Substitutions in an antibody Fv against a Catenulispora phosphopantetheine-binding protein

The starting design was an antibody Fv that sat across a helix and the following loop of a phosphopantetheine-binding protein from Catenulispora. All structures and binding changes here were computed, and none was measured.

Target sequence: MTGPEISELISEILEVSDVAPDDDFFDIGGNSLLALDLLARLEERTGMKITLLDIFRAASPDELAALIADRSREAGGTEAAAGPR

Starting Fv, numbered sequentially along each chain: VH: EVQLQESGPSLVKPSQTLSLTCSVTGDTNTFFDYSWIRKFPGNKLEYMGYIDHDGGATYHPSLKSRISITRDTSKNQHYLQLSSVTTEDTATYYCANEAGDYWGEGTLVTVSA VL: DIVLTQSPATLSVTPGDSVSLSCRASQSVDFNLHWYQQKSHESPRLLIKYVVVRMSGIPSRFSGSGSGTDFTLSINSVETEDFGMYFCQQTYSQPYTFGGGTKLEIK

This is the structural model for those sequences.
């Protein structure tokens, strides 16, 4: 799932336009109840278990996309992942 | 779309091991956490356990001594084994993703002498 | 284990009625309470996740409310396709558990 797709989800949930790739969900009108909505939609679309803590830690479209991509890569391969170091 | 399908015997004798397979198809992330749930006569649901994408399993404490959930990622399958069955294990068995969005059709397993 | 108590066990209604189904937890489950529908010969269908989140394709006549220990599934203007079993589930702590169900039937 890509950053633009996540921006669209956040735009729908918060009823706002122009969700930037680095906009923090909680800074642009999100709250804990709306985070449950985002969580449920992300789980539906990705089939991955995602937690509320994941949303708090990775609250922007780009951060969430990176988190999802990293988990898909870990699940799908035995090769060493490209770590930060 | 993800699709799940249970397969295995519909009749098992007491004291035997019940073995079921869940086959997963679809063009999504195939490394979901997966659950087994059963429905007893009388419409009672029991969450039996789940297996995570790394192969770690968590089981209902009442079943822990006789349940095993495993997976084969290369086949997109996960498996339920329940040993030492009794007639009280007669139920419809479902596989699902752990989040609960996708369920198999269910398979009725009858335990009878 | 967290016990979920659903009431009533059976609810007989006429299409067009509005109903509320109760789920009470033996301890707080925060927002980790979900609602499923199961019709005869079908698999469970997730209706509402995290107390309040209506899943894709679920009609707007379904809604959820509550927190902590007391939860409600509401159906405004019941339709004929709504008859069946309704279960709540908690995923707050292991083992995850389901309620005993409410049967929604035609009067």

Light-chain F31, K49, Y50 and V53 covered the target helix from L33 to E43, and light-chain S56 hydrogen-bonded to target E44. Heavy-chain D101 also touched E44, while heavy-chain E98 formed a salt bridge with target K49. Heavy-chain F32 rested on target T46 and G47, and heavy-chain F31 and H53 on target A75.

Introducing D to N at heavy-chain position 101, in CDR-H3, was predicted to improve binding. The amide kept the contact with target E44 and added a hydrogen bond to its backbone. The pose shifted, and the backbone of light-chain S56 also bonded to E44. Removing a negative charge beside a glutamate probably helped. This variant became the template, the design on which further substitutions were made.

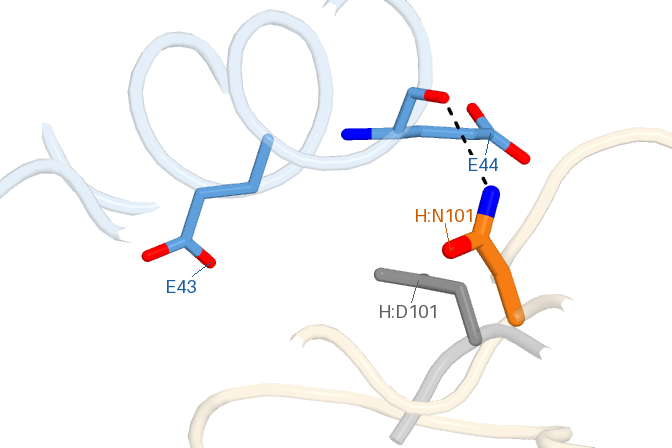
Heavy-chain D to N at 101 with target E43 and E44, showing the old side chain in gray, the new in orange and the target in blue. In every panel, a dashed line is a polar contact in that particular model; the discussion ignores those that don't recur across predictions.

With T to D at light-chain position 91, in CDR-L3, predicted affinity improved over the template. Threonine had no lasting target contact, whereas aspartate formed a salt bridge with target K49, the likely source of the gain. Heavy-chain H53 also picked up a hydrogen bond to target E74. The substitution was kept.

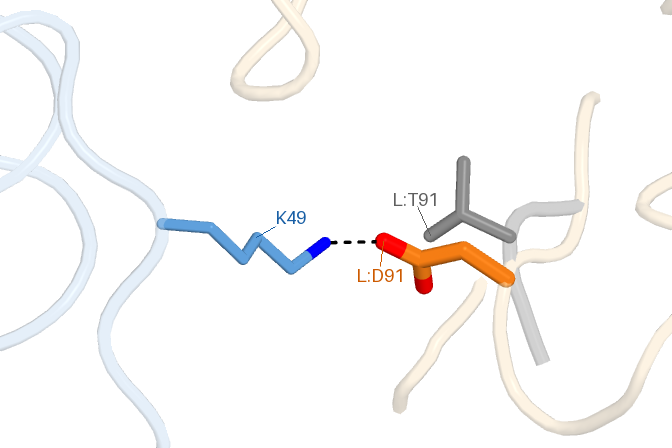
Light-chain T to D at 91, with target K49.

The variant combining heavy-chain T to N at position 28 and A to L at position 99 with light-chain R to M at position 54 had lower predicted affinity. Heavy-chain L99, in CDR-H3, pressed against target E43 and G47 through K49, where alanine had only brushed the surface, and position 28 stayed out of contact. However, light-chain position 54 lost its backbone hydrogen bond to target R41, the pose moved, and polar links to target E43, E44 and E74 broke. No single substitution could be blamed, and none was kept.

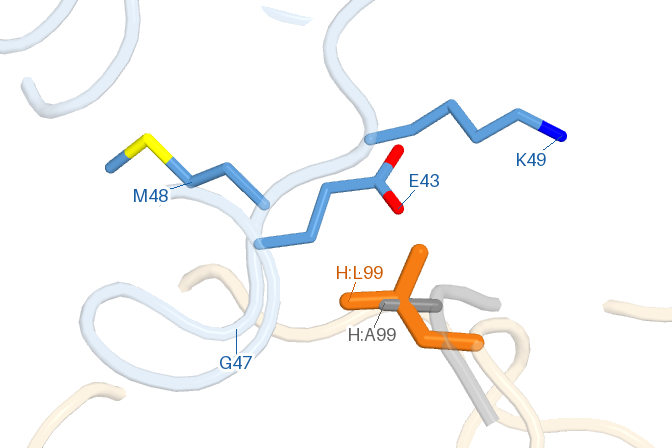
Heavy-chain A to L at 99, with target E43, G47, M48 and K49.

With Y to I at heavy-chain position 102 and S to G at light-chain position 56, modelled binding appeared greatly diminished. The CDR-L2 serine had held target E44 through both side-chain and backbone hydrogen bonds, while glycine only grazed it. That loss was a plausible cause, though position 102, out of contact before and after, may have supported CDR-H3. Both were dropped.

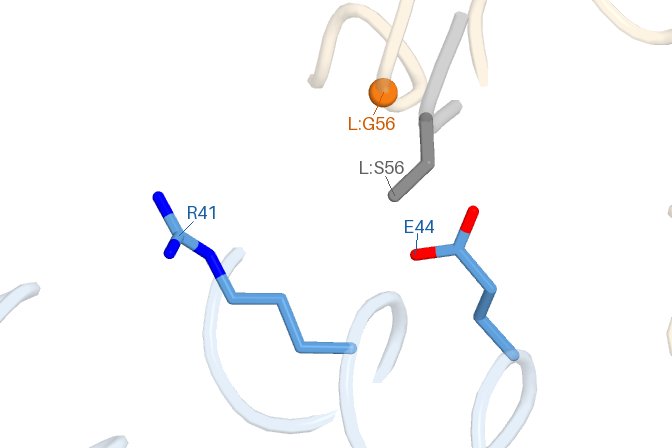
Light-chain S to G at 56, with target R41 and E44.

An Fv with K to Y at light-chain framework position 49 was predicted to bind far more weakly than the template. Lysine had formed a salt bridge with target E43, despite lying near the like charge of target K49. Tyrosine could not supply that pairing, but the variant could not be placed reliably, so the explanation remained tentative. Lysine stayed.

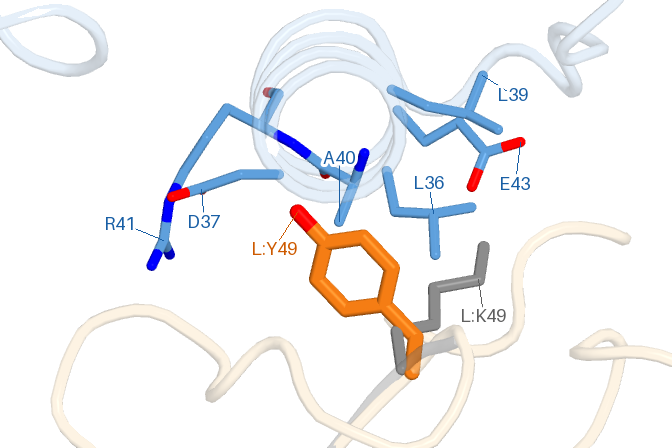
Light-chain K to Y at 49, overlaid on the template's pose, with target residues including A40 and E43.

The modelled interaction kept about the template's strength with heavy-chain T to D at position 28 and F to I at position 31, plus light-chain F to L at position 31. In CDR-H1, I31 traded a faint contact with target T46 for packing against G47, and D28 did not engage. In CDR-L1, leucine covered target L36 as phenylalanine had. Heavy-chain E98 gained a salt bridge to target K49, but with no net benefit the set was left behind.

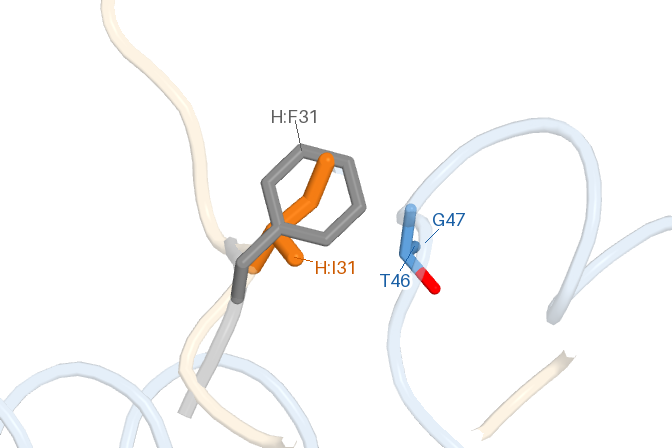
Heavy-chain F to I at 31, with target T46 and G47.

Introducing V to R at light-chain position 53, in CDR-L2, was predicted to weaken binding sharply. Valine had fitted against target L36, D37 and A40, and the variant gave no dependable pose. Arginine was probably too long and polar for this largely hydrophobic spot, even with D37 nearby. Valine was retained.

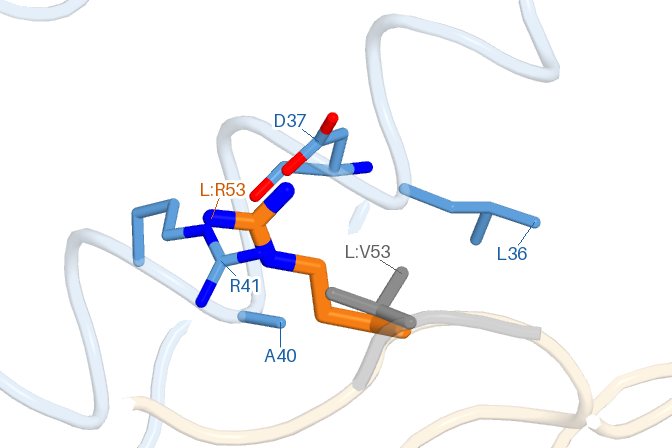
Light-chain V to R at 53, overlaid on the template's pose, with target L36, D37, A40 and R41.

After G to S at heavy-chain position 56, in CDR-H2, and Q to E at light-chain position 94, in CDR-L3, predicted affinity rose. Neither position held a stable target contact before or after. Elsewhere, light-chain Y50 gained a hydrogen bond to the backbone of target I50, and heavy-chain H53 left target A75. The contacts did not reveal which substitution mattered, and both entered the template.

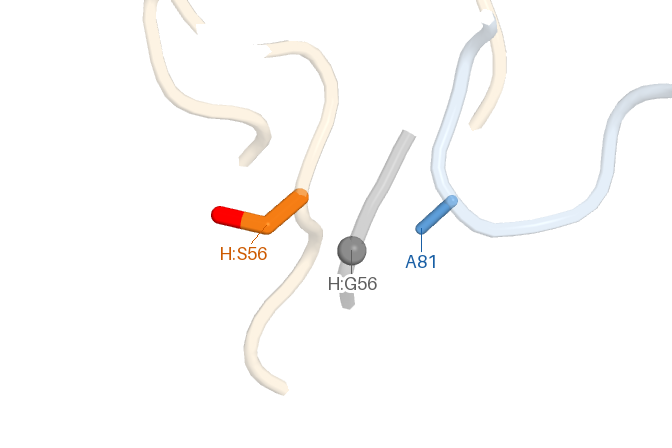
Heavy-chain G to S at 56, with target A81.

The variant with T to L at heavy-chain position 30 had similar predicted affinity. This CDR-H1 residue went from skimming target T46, G47 and M48 to skimming R45, T46 and G47, so leucine presumably buried little extra surface. It was not adopted.

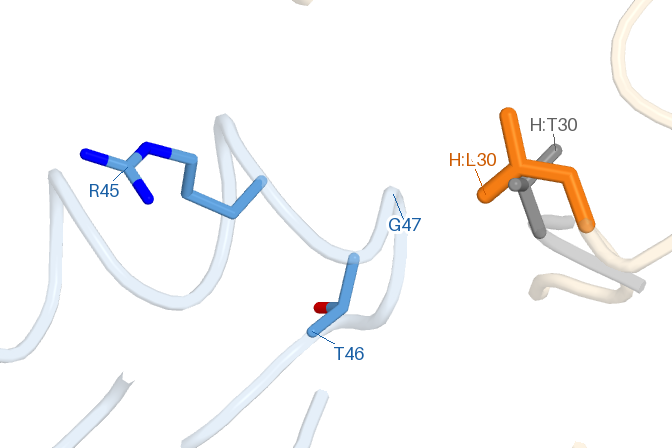
Heavy-chain T to L at 30, with target R45, T46 and G47.

With V to I at light-chain position 52, in CDR-L2, modelled binding appeared unaffected. Neither side chain engaged the target consistently, and the template stood.

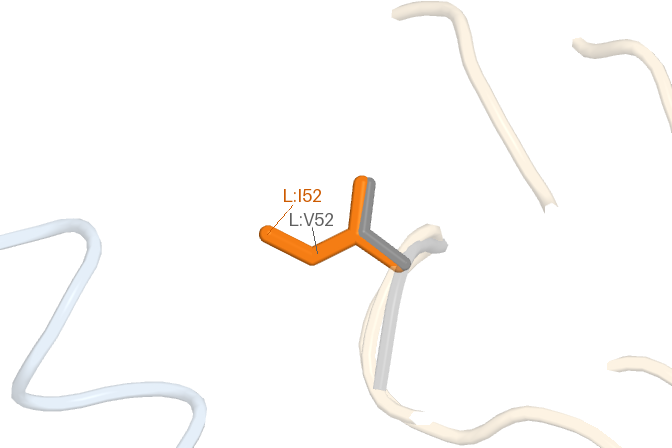
Light-chain V to I at 52, with no target residue near enough to show.

An Fv with heavy-chain S to R at position 56 and Y to E at position 59, both in CDR-H2, was predicted to bind much more weakly. Neither original residue had a steady contact, and of the replacements only arginine just reached the target, at G76. The pose shifted, taking heavy-chain F31 off target G47 and heavy-chain F32 off target S72 and A75. The harm seemed indirect, and the pair was discarded.

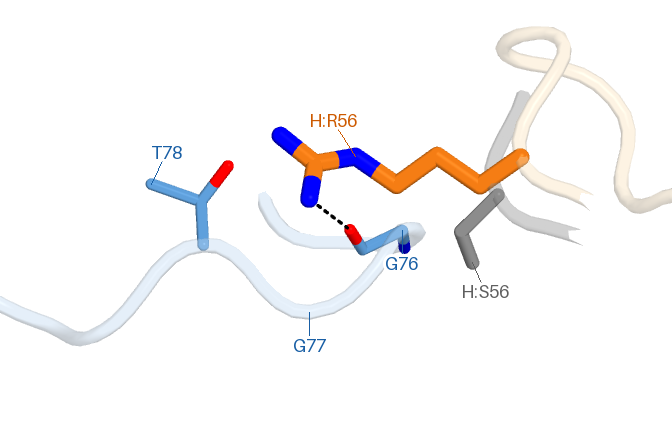
Heavy-chain S to R at 56, with the template overlaid on the new pose beside target G76, G77 and T78.

The modelled interaction gained strength with three heavy-chain substitutions: F to N at position 32, D to E at position 33 and N to L at position 101. In CDR-H1, position 32 moved from target S72 and A75 to R73, while the longer E33 kept the hydrogen bond to the backbone of target K49 and also reached M48. In CDR-H3, L101 exchanged a hydrogen bond to the backbone of target E44 for packing against E43 and E44, whose side chains have nonpolar stems.

As the Fv resettled, heavy-chain T30 made a backbone-to-backbone hydrogen bond with target R73. Heavy-chain F31 and A99 met target M48 and K49 respectively, and heavy-chain H53 left target E74. All three substitutions joined the template, their individual contributions unresolved.

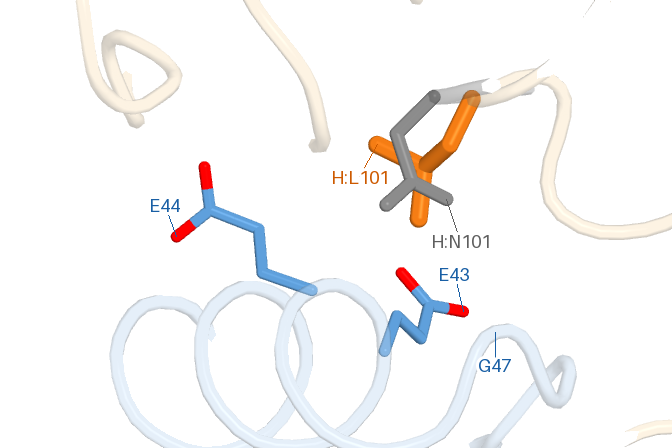
Heavy-chain N to L at 101, with target E43, E44 and G47.

With E to D at heavy-chain position 98 and the reversion D to T at light-chain position 91, predicted affinity fell steeply. Both original residues had engaged target K49. Threonine gave up the salt bridge there, and the shorter CDR-H3 acid paired with target R85 instead. In the altered pose, CDR-H1 lost contacts with target M48 and R73. Releasing K49 was a likely cause, and neither change was kept.

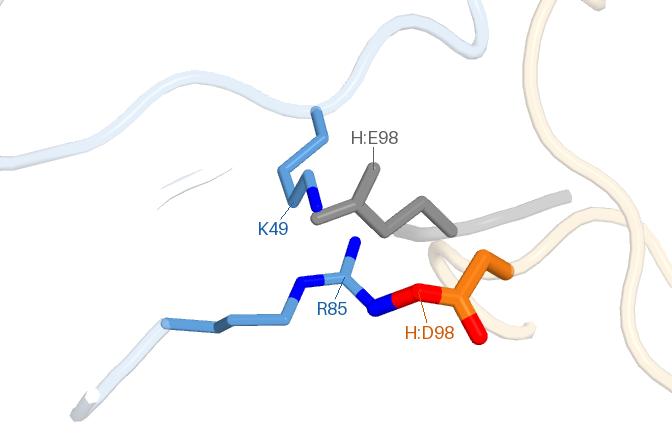
Heavy-chain E to D at 98, with target K49 and R85.

The variant carrying heavy-chain T to L at position 30 and T to V at position 58, with light-chain V to I at position 52, had similar computed affinity. Heavy-chain L30 kept target T46 and the backbone bond to R73 but lost M48, and heavy-chain V58 stayed clear of the target. Light-chain I52 now touched target L36, and the backbone of heavy-chain T28 bonded to target R73. These small changes may have offset one another, and the template was unchanged.

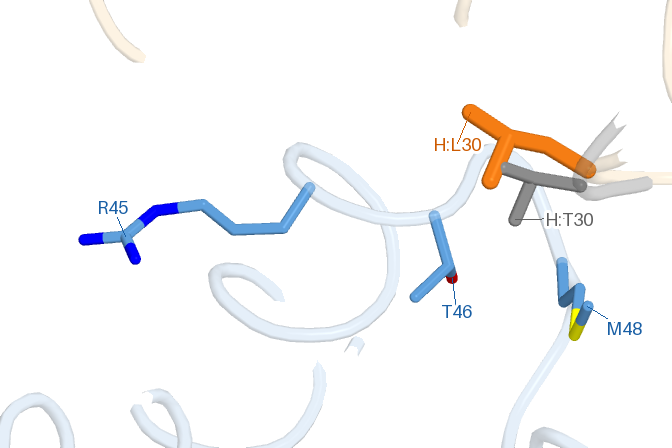
Heavy-chain T to L at 30, with target R45, T46 and M48.

Introduced alone into this template, T to L at heavy-chain position 30 was predicted to leave binding about the same. Target M48 was again lost, while the T46 contact and R73 bond survived. That bond used only backbone atoms, which may explain the tolerance. Threonine remained.

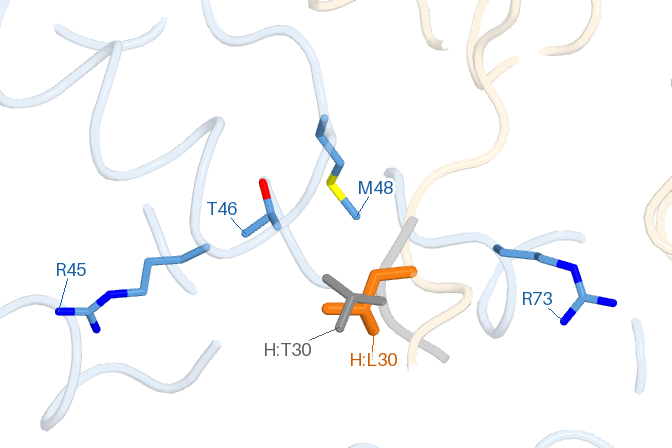
Heavy-chain T to L at 30, with target R45, T46, M48 and R73.

Predicted affinity was retained with heavy-chain S to E at position 56 and Y to F at position 59. These CDR-H2 positions had no persistent target contact in either form, and the pair was not carried forward.

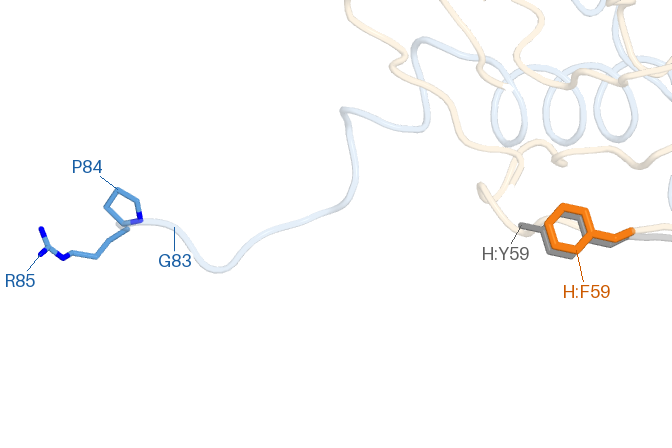
Heavy-chain Y to F at 59, with target G83, P84 and R85.

The variant with S to K at light-chain position 56 had far lower predicted affinity. Despite its complementary charge, lysine merely lay against target E44, and serine's hydrogen bonds disappeared. The pose moved, costing heavy-chain contacts with target M48, K49 and R73. Taken with the glycine variant, this suggested a need for a small hydrogen-bonding side chain. Serine stayed.

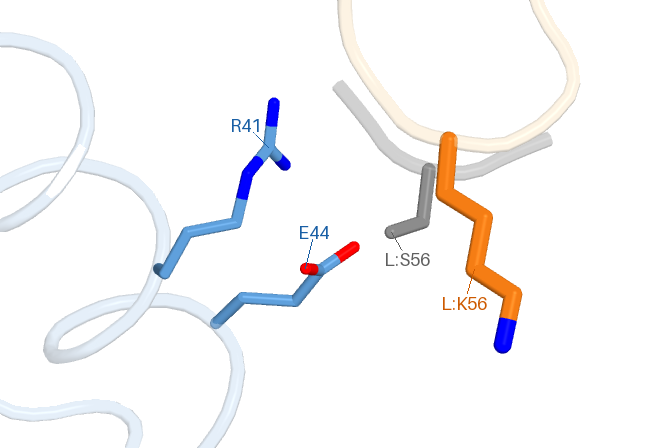
Light-chain S to K at 56, with target R41 and E44.

With L to R at heavy-chain position 101, modelled binding appeared severely diminished. Arginine formed a salt bridge with target E44 but lost leucine's packing against E43, and the shifted pose broke CDR-H1 contacts with target M48 and R73. The ion pair apparently could not repay that disruption, so leucine was retained.

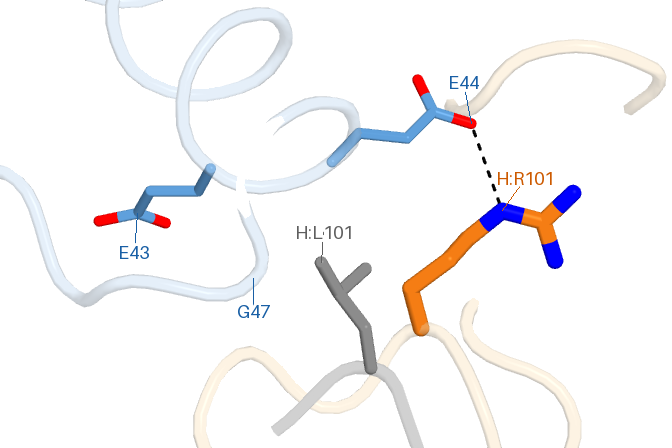
Heavy-chain L to R at 101, with target E43, E44 and G47.

The best design therefore carried heavy-chain N32, E33, S56 and L101 with light-chain D91 and E94. It had a confidently modelled interface and was predicted to bind far better than the start.

Final Fv: VH: EVQLQESGPSLVKPSQTLSLTCSVTGDTNTFNEYSWIRKFPGNKLEYMGYIDHDGSATYHPSLKSRISITRDTSKNQHYLQLSSVTTEDTATYYCANEAGLYWGEGTLVTVSA VL: DIVLTQSPATLSVTPGDSVSLSCRASQSVDFNLHWYQQKSHESPRLLIKYVVVRMSGIPSRFSGSGSGTDFTLSINSVETEDFGMYFCQQDYSEPYTFGGGTKLEIK

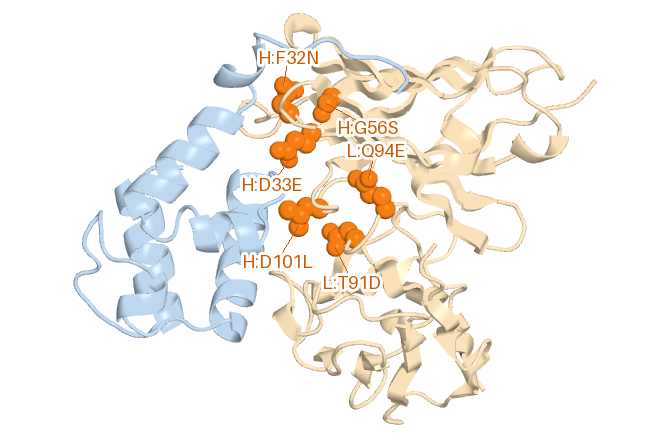
The final complex, with the target in pale blue, the Fv in pale orange and side chains that differ from the start as orange spheres.

Along the target helix, the predictions favored hydrophobic cover around L36 and A40 from light-chain F31, Y50 and a compact V53. They also favored specific partners for the helix's acids: light-chain K49 and Y50 for target E43, and a small hydrogen-bonding light-chain S56 for target E44. Beside those acids, the better designs had an uncharged residue at heavy-chain position 101.

At the target's loops, the predictions favored an acid at light-chain position 91 for target K49, with heavy-chain E98 and A99 alongside. Heavy-chain positions 30 to 33 held target M48, K49 and R73 through packing and hydrogen bonds to the backbone, with either threonine or leucine tolerated at 30. The clearest thing to avoid was a long, positive side chain at light-chain position 53 or 56 or heavy-chain position 101. Each site lay next to a target acid, yet each such substitution greatly weakened predicted binding.